Edits to an antibody Fv against TsaE

A lone tryptophan stands out among the strands that make up much of this site on TsaE, a tRNA threonylcarbamoyladenosine biosynthesis protein from an Anaerolineae bacterium. All structures and binding outcomes here are computed predictions, not measurements.

Target: MIILLSHSTNETERIGEALGRVMQPGDVVALIGDLGAGKTCLTRGIARGLGIDDAVTSPTFILVAEYTTARGFTLYHADCYRLGDAAVAEAESIGLAEMMEGQGVAVVEWAERIARLLPGDTLWIELVAVDDGKRQLTVQGNGSRTRSLMQTLESLDTVPCC

Starting Fv: VH: QVQLVQSGAEVKKPGASVKVSCKASGYDFTDSVMHWVRQAPGQGLEWMGTIIVDDDTPNYAQKFQGRVSMTRDTSTSTVYMELSSLRYEDTAVYYCARQPVKQVGDIRLARGGLFDYWGQGTLVTVSS VL: QSVLTQPASVSGSPGQSITISCTGTSSDILGYNQVSWYQQHPGKAPKLMIYENSKRPSGVSSRFSGSKSGNTASLTISGLQAEDEADYYCFSYTFNQGNVFGGGTKLTVL

Numbering runs sequentially along each chain and follows no antibody scheme. Each trial edits the template, the best design so far.

Trial 1 makes heavy-chain I107W and L109Y in CDR-H3. With these in place, the binder is predicted to underperform the template. Both swap an aliphatic side chain for a larger aromatic one, but neither the starting design nor the variant can be placed reliably on the target, so contacts offer no explanation. The edits are dropped.

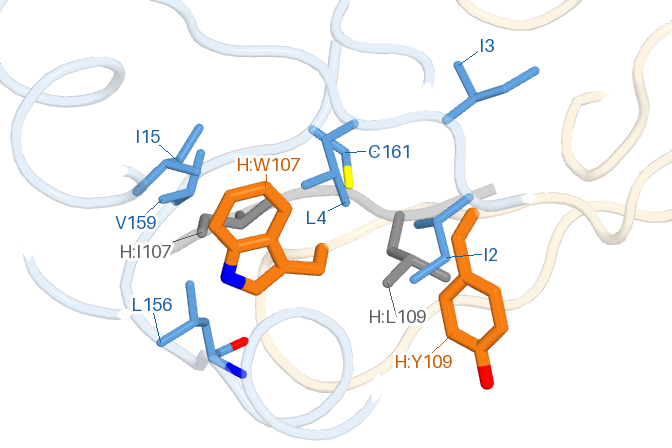
Heavy-chain I107W and L109Y near target Ile2, Leu4 and Ile15, with old side chains gray, new ones orange and target residues blue. Dashes in these pictures mark polar contacts in a single prediction; the text follows the consensus of the predictions, so the two can differ.

Trial 2 combines heavy-chain D106G in CDR-H3 with light-chain N33E in CDR-L1. For this pair, predicted binding is much higher. A defined complex emerges, in which heavy-chain Gly106 grazes target Glu11 and light-chain Glu33 rests against target Gln140 and Asn142. Removing an aspartate near Glu11 may relieve charge repulsion, and glutamate suits polar amide neighbors, though neither effect is isolated. Both edits enter the template.

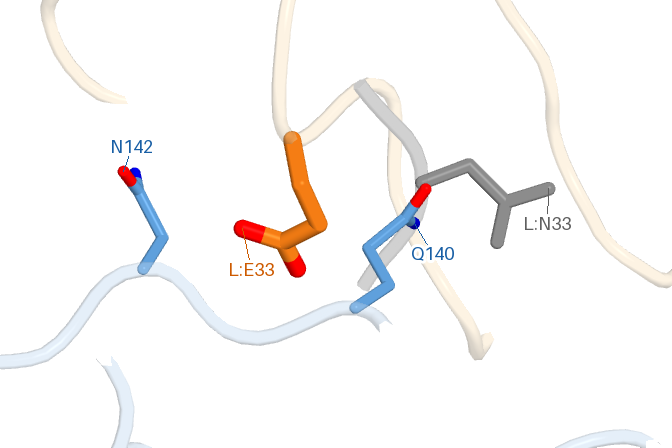
Light-chain N33E with target Gln140 and Asn142.

Trial 3 makes heavy-chain V104N in CDR-H3 and light-chain Y93G in CDR-L3. Once these are included, binding is expected to fall sharply, and the model cannot place the variant. In the template, the valine lies against target Glu154, Ser155 and Leu156, while the tyrosine covers target Met1 and Thr138 and hydrogen-bonds to Glu126. Making the first polar or removing the second's ring could each be costly. Neither edit is kept.

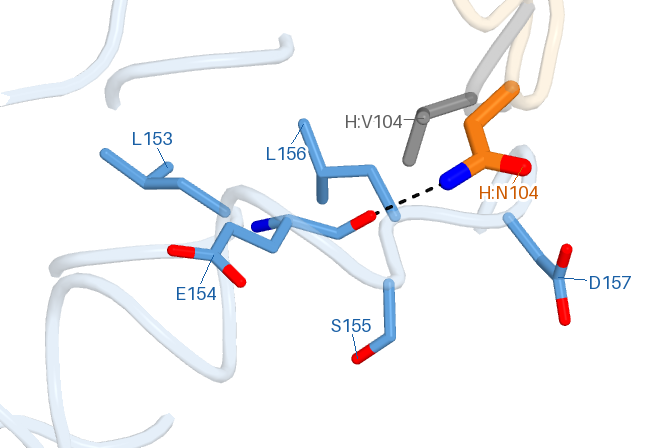
Heavy-chain V104N with target Glu154, Ser155 and Leu156.

Trial 4 makes heavy-chain R108W in CDR-H3 and light-chain E33Y. With both in place, the modelled binder roughly matches the template. Tryptophan keeps the arginine's backbone hydrogen bond to target Leu5 and its packing against Leu5 and His7, but loses the hydrogen bond to His7. Tyrosine retains target Gln140 and releases Asn142. Elsewhere in CDR-L1, light-chain Gly31 and Tyr32 gain contacts while Ile29 and Leu30 lose some, so the changes may offset one another. The template stands.

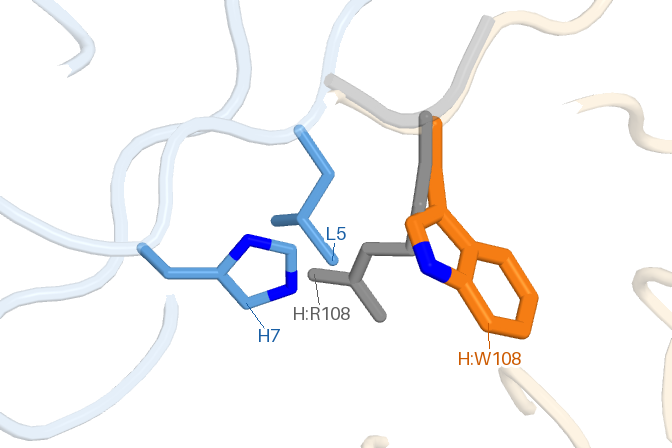
Heavy-chain R108W with target Leu5 and His7.

Trial 5 pairs heavy-chain G112A in CDR-H3 with light-chain Q34G in CDR-L1. For these edits, computed binding is higher. Alanine preserves the glycine's backbone hydrogen bond to target Met1 and adds nonpolar contact with that residue, while light-chain position 34 gives up its own packing there. A methyl group may suit methionine better than a polar glutamine does, but the credit cannot be divided. Both edits are carried forward.

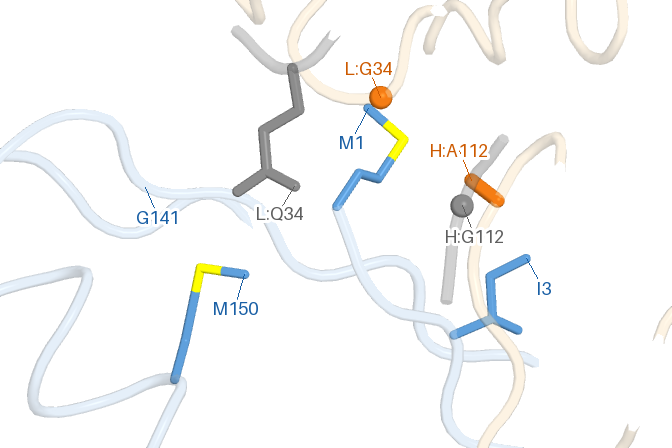
Heavy-chain G112A and light-chain Q34G with target Met1, Ile3 and Gly141.

Trial 6 makes heavy-chain I52L in CDR-H2 and light-chain L30G in CDR-L1. Once they are introduced, binding is expected to drop far below the template's, with no dependable placement. The isoleucine had touched target Leu5, and the leucine target Ile32 and Trp124. Glycine removes that hydrophobic cover, a plausible cause, although the altered branching at heavy-chain position 52 may also matter. Both are discarded.

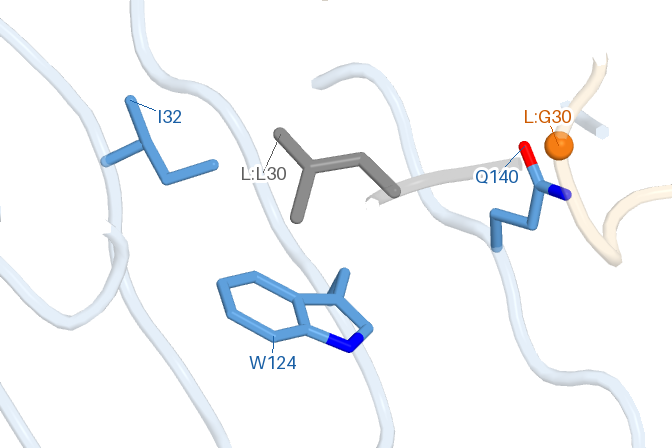
Light-chain L30G, laid onto the template's pose, with target Ile32, Trp124 and Gln140.

Trial 7 makes heavy-chain R108Y alone. With it in place, the binder is predicted to do much worse than the template, and its position becomes uncertain. The arginine had lain along target Leu5 and His7, hydrogen-bonding to both. Neither bulk nor lost charge is a sufficient reason, since tryptophan was tolerated in trial 4, albeit with another edit and an earlier template. The contacts leave this result unexplained, and arginine stays.

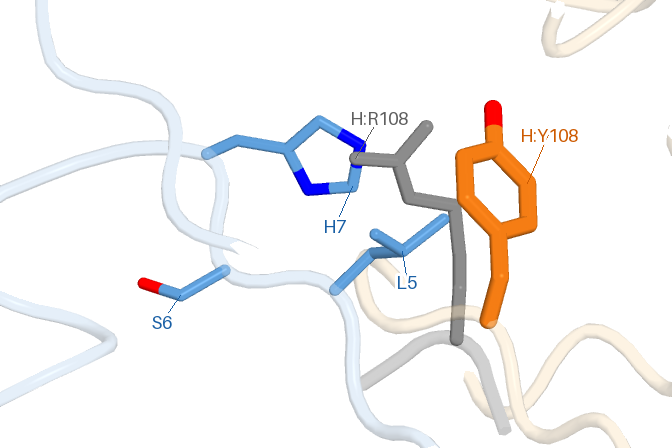
Heavy-chain R108Y with target Leu5, Ser6 and His7.

Trial 8 makes light-chain L30R. For this edit, predicted binding is lower. Arginine still meets target Trp124, and a backbone hydrogen bond to Gln140 appears, but the leucine's contact with Ile32 is gone. Light-chain Ile29 also leaves target Ala115, while heavy-chain Asp54 gains a hydrogen bond to target His7. The new bonds apparently do not repay the lost hydrophobic packing, and leucine is retained.

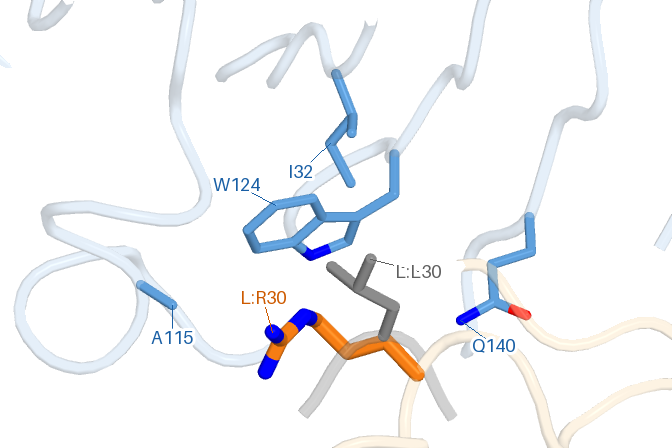
Light-chain L30R with target Ile32, Trp124 and Gln140.

Trial 9 makes heavy-chain Q99W at the base of CDR-H3. Once it is included, binding is expected to decrease. Tryptophan presses against target Ile3, which the glutamine only brushed. However, heavy-chain Ile107 loses target Leu4, heavy-chain Arg108 loses its side-chain hydrogen bond to the target Leu5 backbone, and light-chain Ile29 loses target Ala115. The large ring may gain its contact by displacing the loops. It is not adopted.

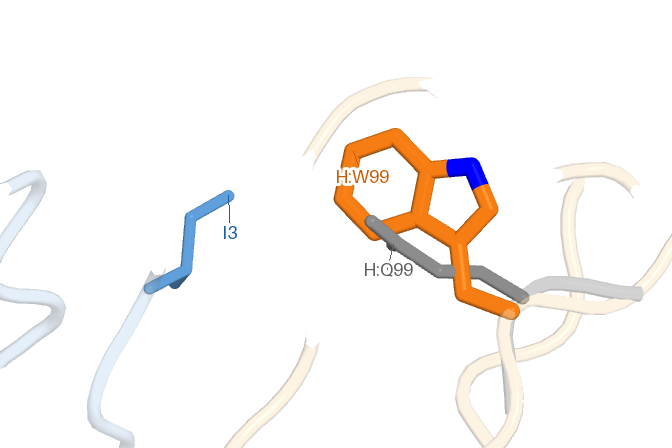
Heavy-chain Q99W with target Ile3.

Trial 10 makes light-chain E52H in CDR-L2. With this edit, the modelled binder falls far short of the template and has no settled position. The glutamate only skims target Met1, too little contact to account for the loss. Its charge might complement the nearby amino terminus or support the binder's own loops, but that is conjecture. Glutamate remains.

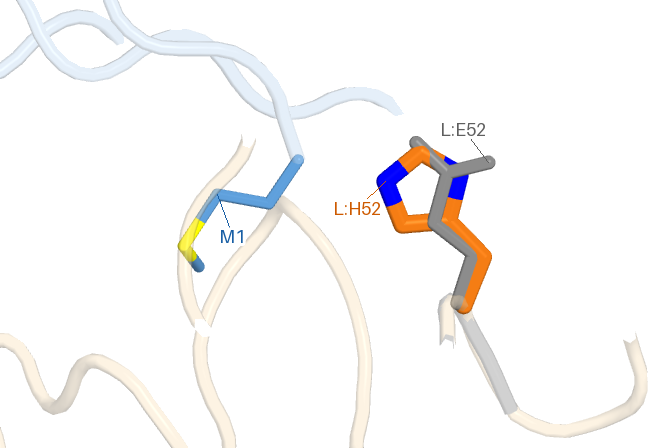
Light-chain E52H, laid onto the template's pose, with target Met1.

Trial 11 makes light-chain N96G in CDR-L3. For this edit, computed binding is higher. The asparagine had no lasting contact with the target, whereas glycine hydrogen-bonds through its backbone to target Glu126. Light-chain Tyr93 also gains a hydrogen bond to target Gln136. Glycine's small size and flexibility probably let the loop settle against these polar strand residues. The edit joins the template.

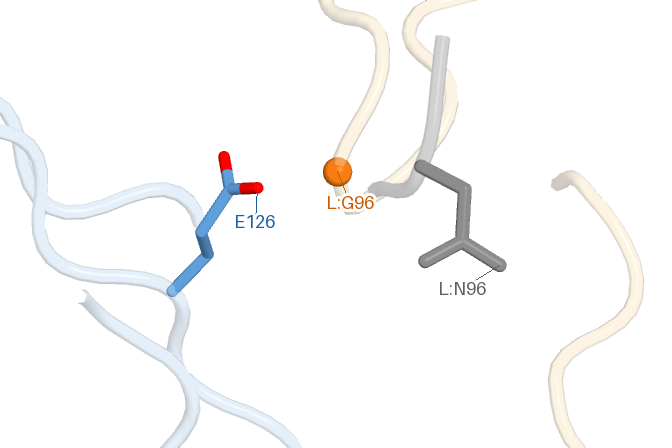
Light-chain N96G with target Glu126.

Trial 12 makes light-chain L30Q and G34Y. Once both are present, binding is expected to decline. Glutamine, like leucine, touches target Trp124. Tyrosine lies against target Met1, which glycine scarcely reached, and hydrogen-bonds to the backbone of target Gly141. Heavy-chain Gly105 adds a backbone bond to target Leu156. These gains do not explain the decline. A polar side chain beside Trp124 may be the cost, in keeping with trial 8, but the edits are not separated. Neither is kept.

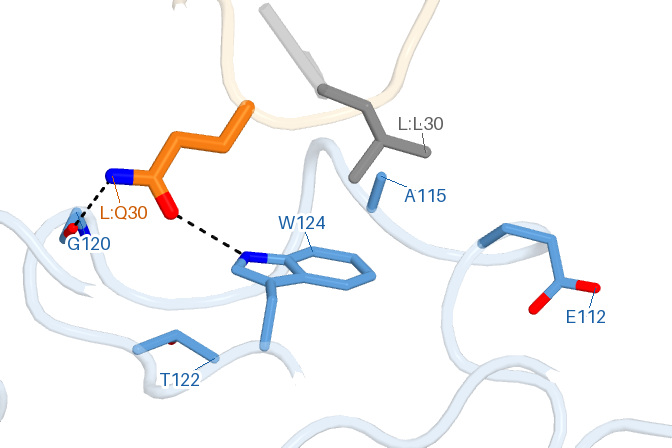
Light-chain L30Q with target Glu112, Ala115 and Trp124.

Trial 13 makes heavy-chain R108P. With proline in place, the binder is predicted to outbind the template. It keeps the backbone hydrogen bond to target Leu5 and the packing against Leu5 and His7. The arginine's side-chain hydrogen bond to Leu5 is lost, as is heavy-chain Val104's contact with target Ser155. Proline can still accept a hydrogen bond through its carbonyl, and its ring may hold CDR-H3 in a shape suited to the target strand, something neither aromatic replacement would do. The edit is carried forward.

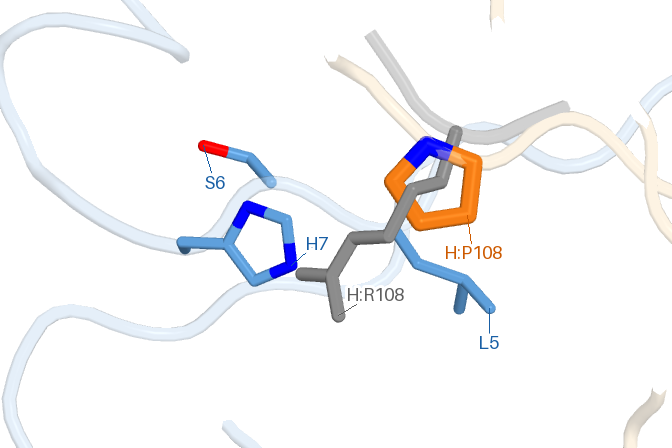
Heavy-chain R108P with target Leu5, Ser6 and His7.

Trial 14 makes heavy-chain I52T and light-chain G96S. For this pair, predicted binding is much lower, and no reliable complex forms in the model. Threonine offers less nonpolar surface than the isoleucine that met target Leu5, and serine may restrict the backbone that bonded to target Glu126. Either could be responsible, and both are dropped.

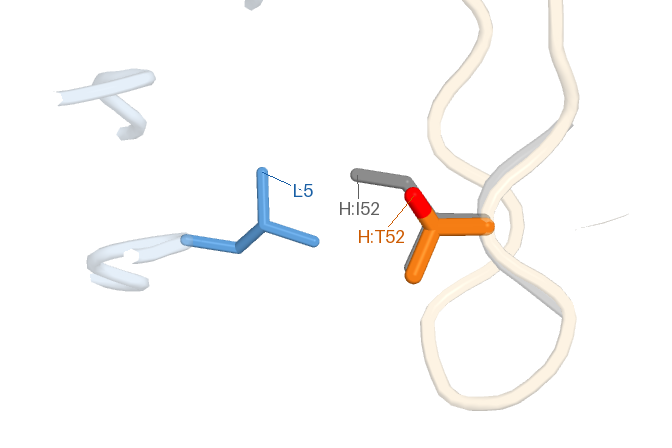
Heavy-chain I52T, laid onto the template's pose, with target Leu5.

The best design overall is therefore that of trial 13, carrying heavy-chain D106G, R108P and G112A and light-chain N33E, Q34G and N96G. It is predicted to bind far better than the starting design, with a confidently modelled interface.

Final Fv: VH: QVQLVQSGAEVKKPGASVKVSCKASGYDFTDSVMHWVRQAPGQGLEWMGTIIVDDDTPNYAQKFQGRVSMTRDTSTSTVYMELSSLRYEDTAVYYCARQPVKQVGGIPLARAGLFDYWGQGTLVTVSS VL: QSVLTQPASVSGSPGQSITISCTGTSSDILGYEGVSWYQQHPGKAPKLMIYENSKRPSGVSSRFSGSKSGNTASLTISGLQAEDEADYYCFSYTFGQGNVFGGGTKLTVL

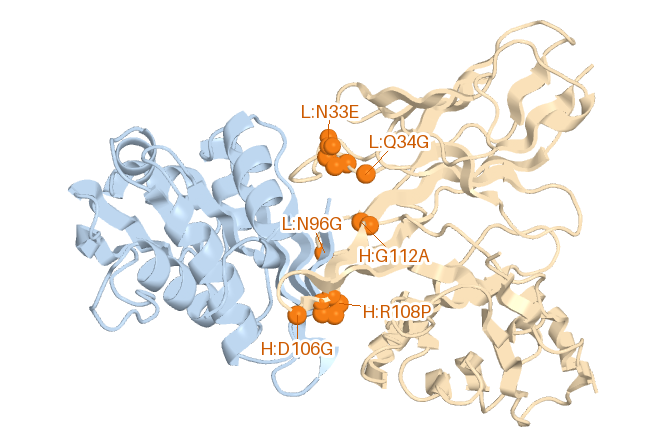
The final complex, with the target pale blue, the binder pale orange and side chains that differ from the start as orange spheres.

The predictions favor a CDR-H3 that runs along the target's amino-terminal strand, with heavy-chain Pro108, Ala110 and Ala112 pairing backbones with target Leu5, Ile3 and Met1. Proline is preferred at position 108, and small residues at 106 and 112 accompany gains. Aliphatic heavy-chain Val104, Ile107 and Leu109 cover target Ile2, Leu4, Ile15 and Leu156, and heavy-chain Ile52 meets target Leu5. Heavy-chain Arg111 and Asp55 form salt bridges with target Glu154 and Lys134, respectively, though neither was varied.

On the light chain, the predictions favor hydrophobic Ile29, Leu30 and Phe95 around target Trp124, Tyr93 bonding to target Glu126 and Gln136, glycine at 96, and retention of Glu52. They disfavor tryptophan at heavy-chain 99, tyrosine at heavy-chain 108, arginine at light-chain 30 and histidine at light-chain 52. Evidence from paired edits also argues, less firmly, against enlarging heavy-chain 107 and 109, replacing heavy-chain Ile52 or Val104, putting glycine or glutamine at light-chain 30, or removing the ring of light-chain Tyr93.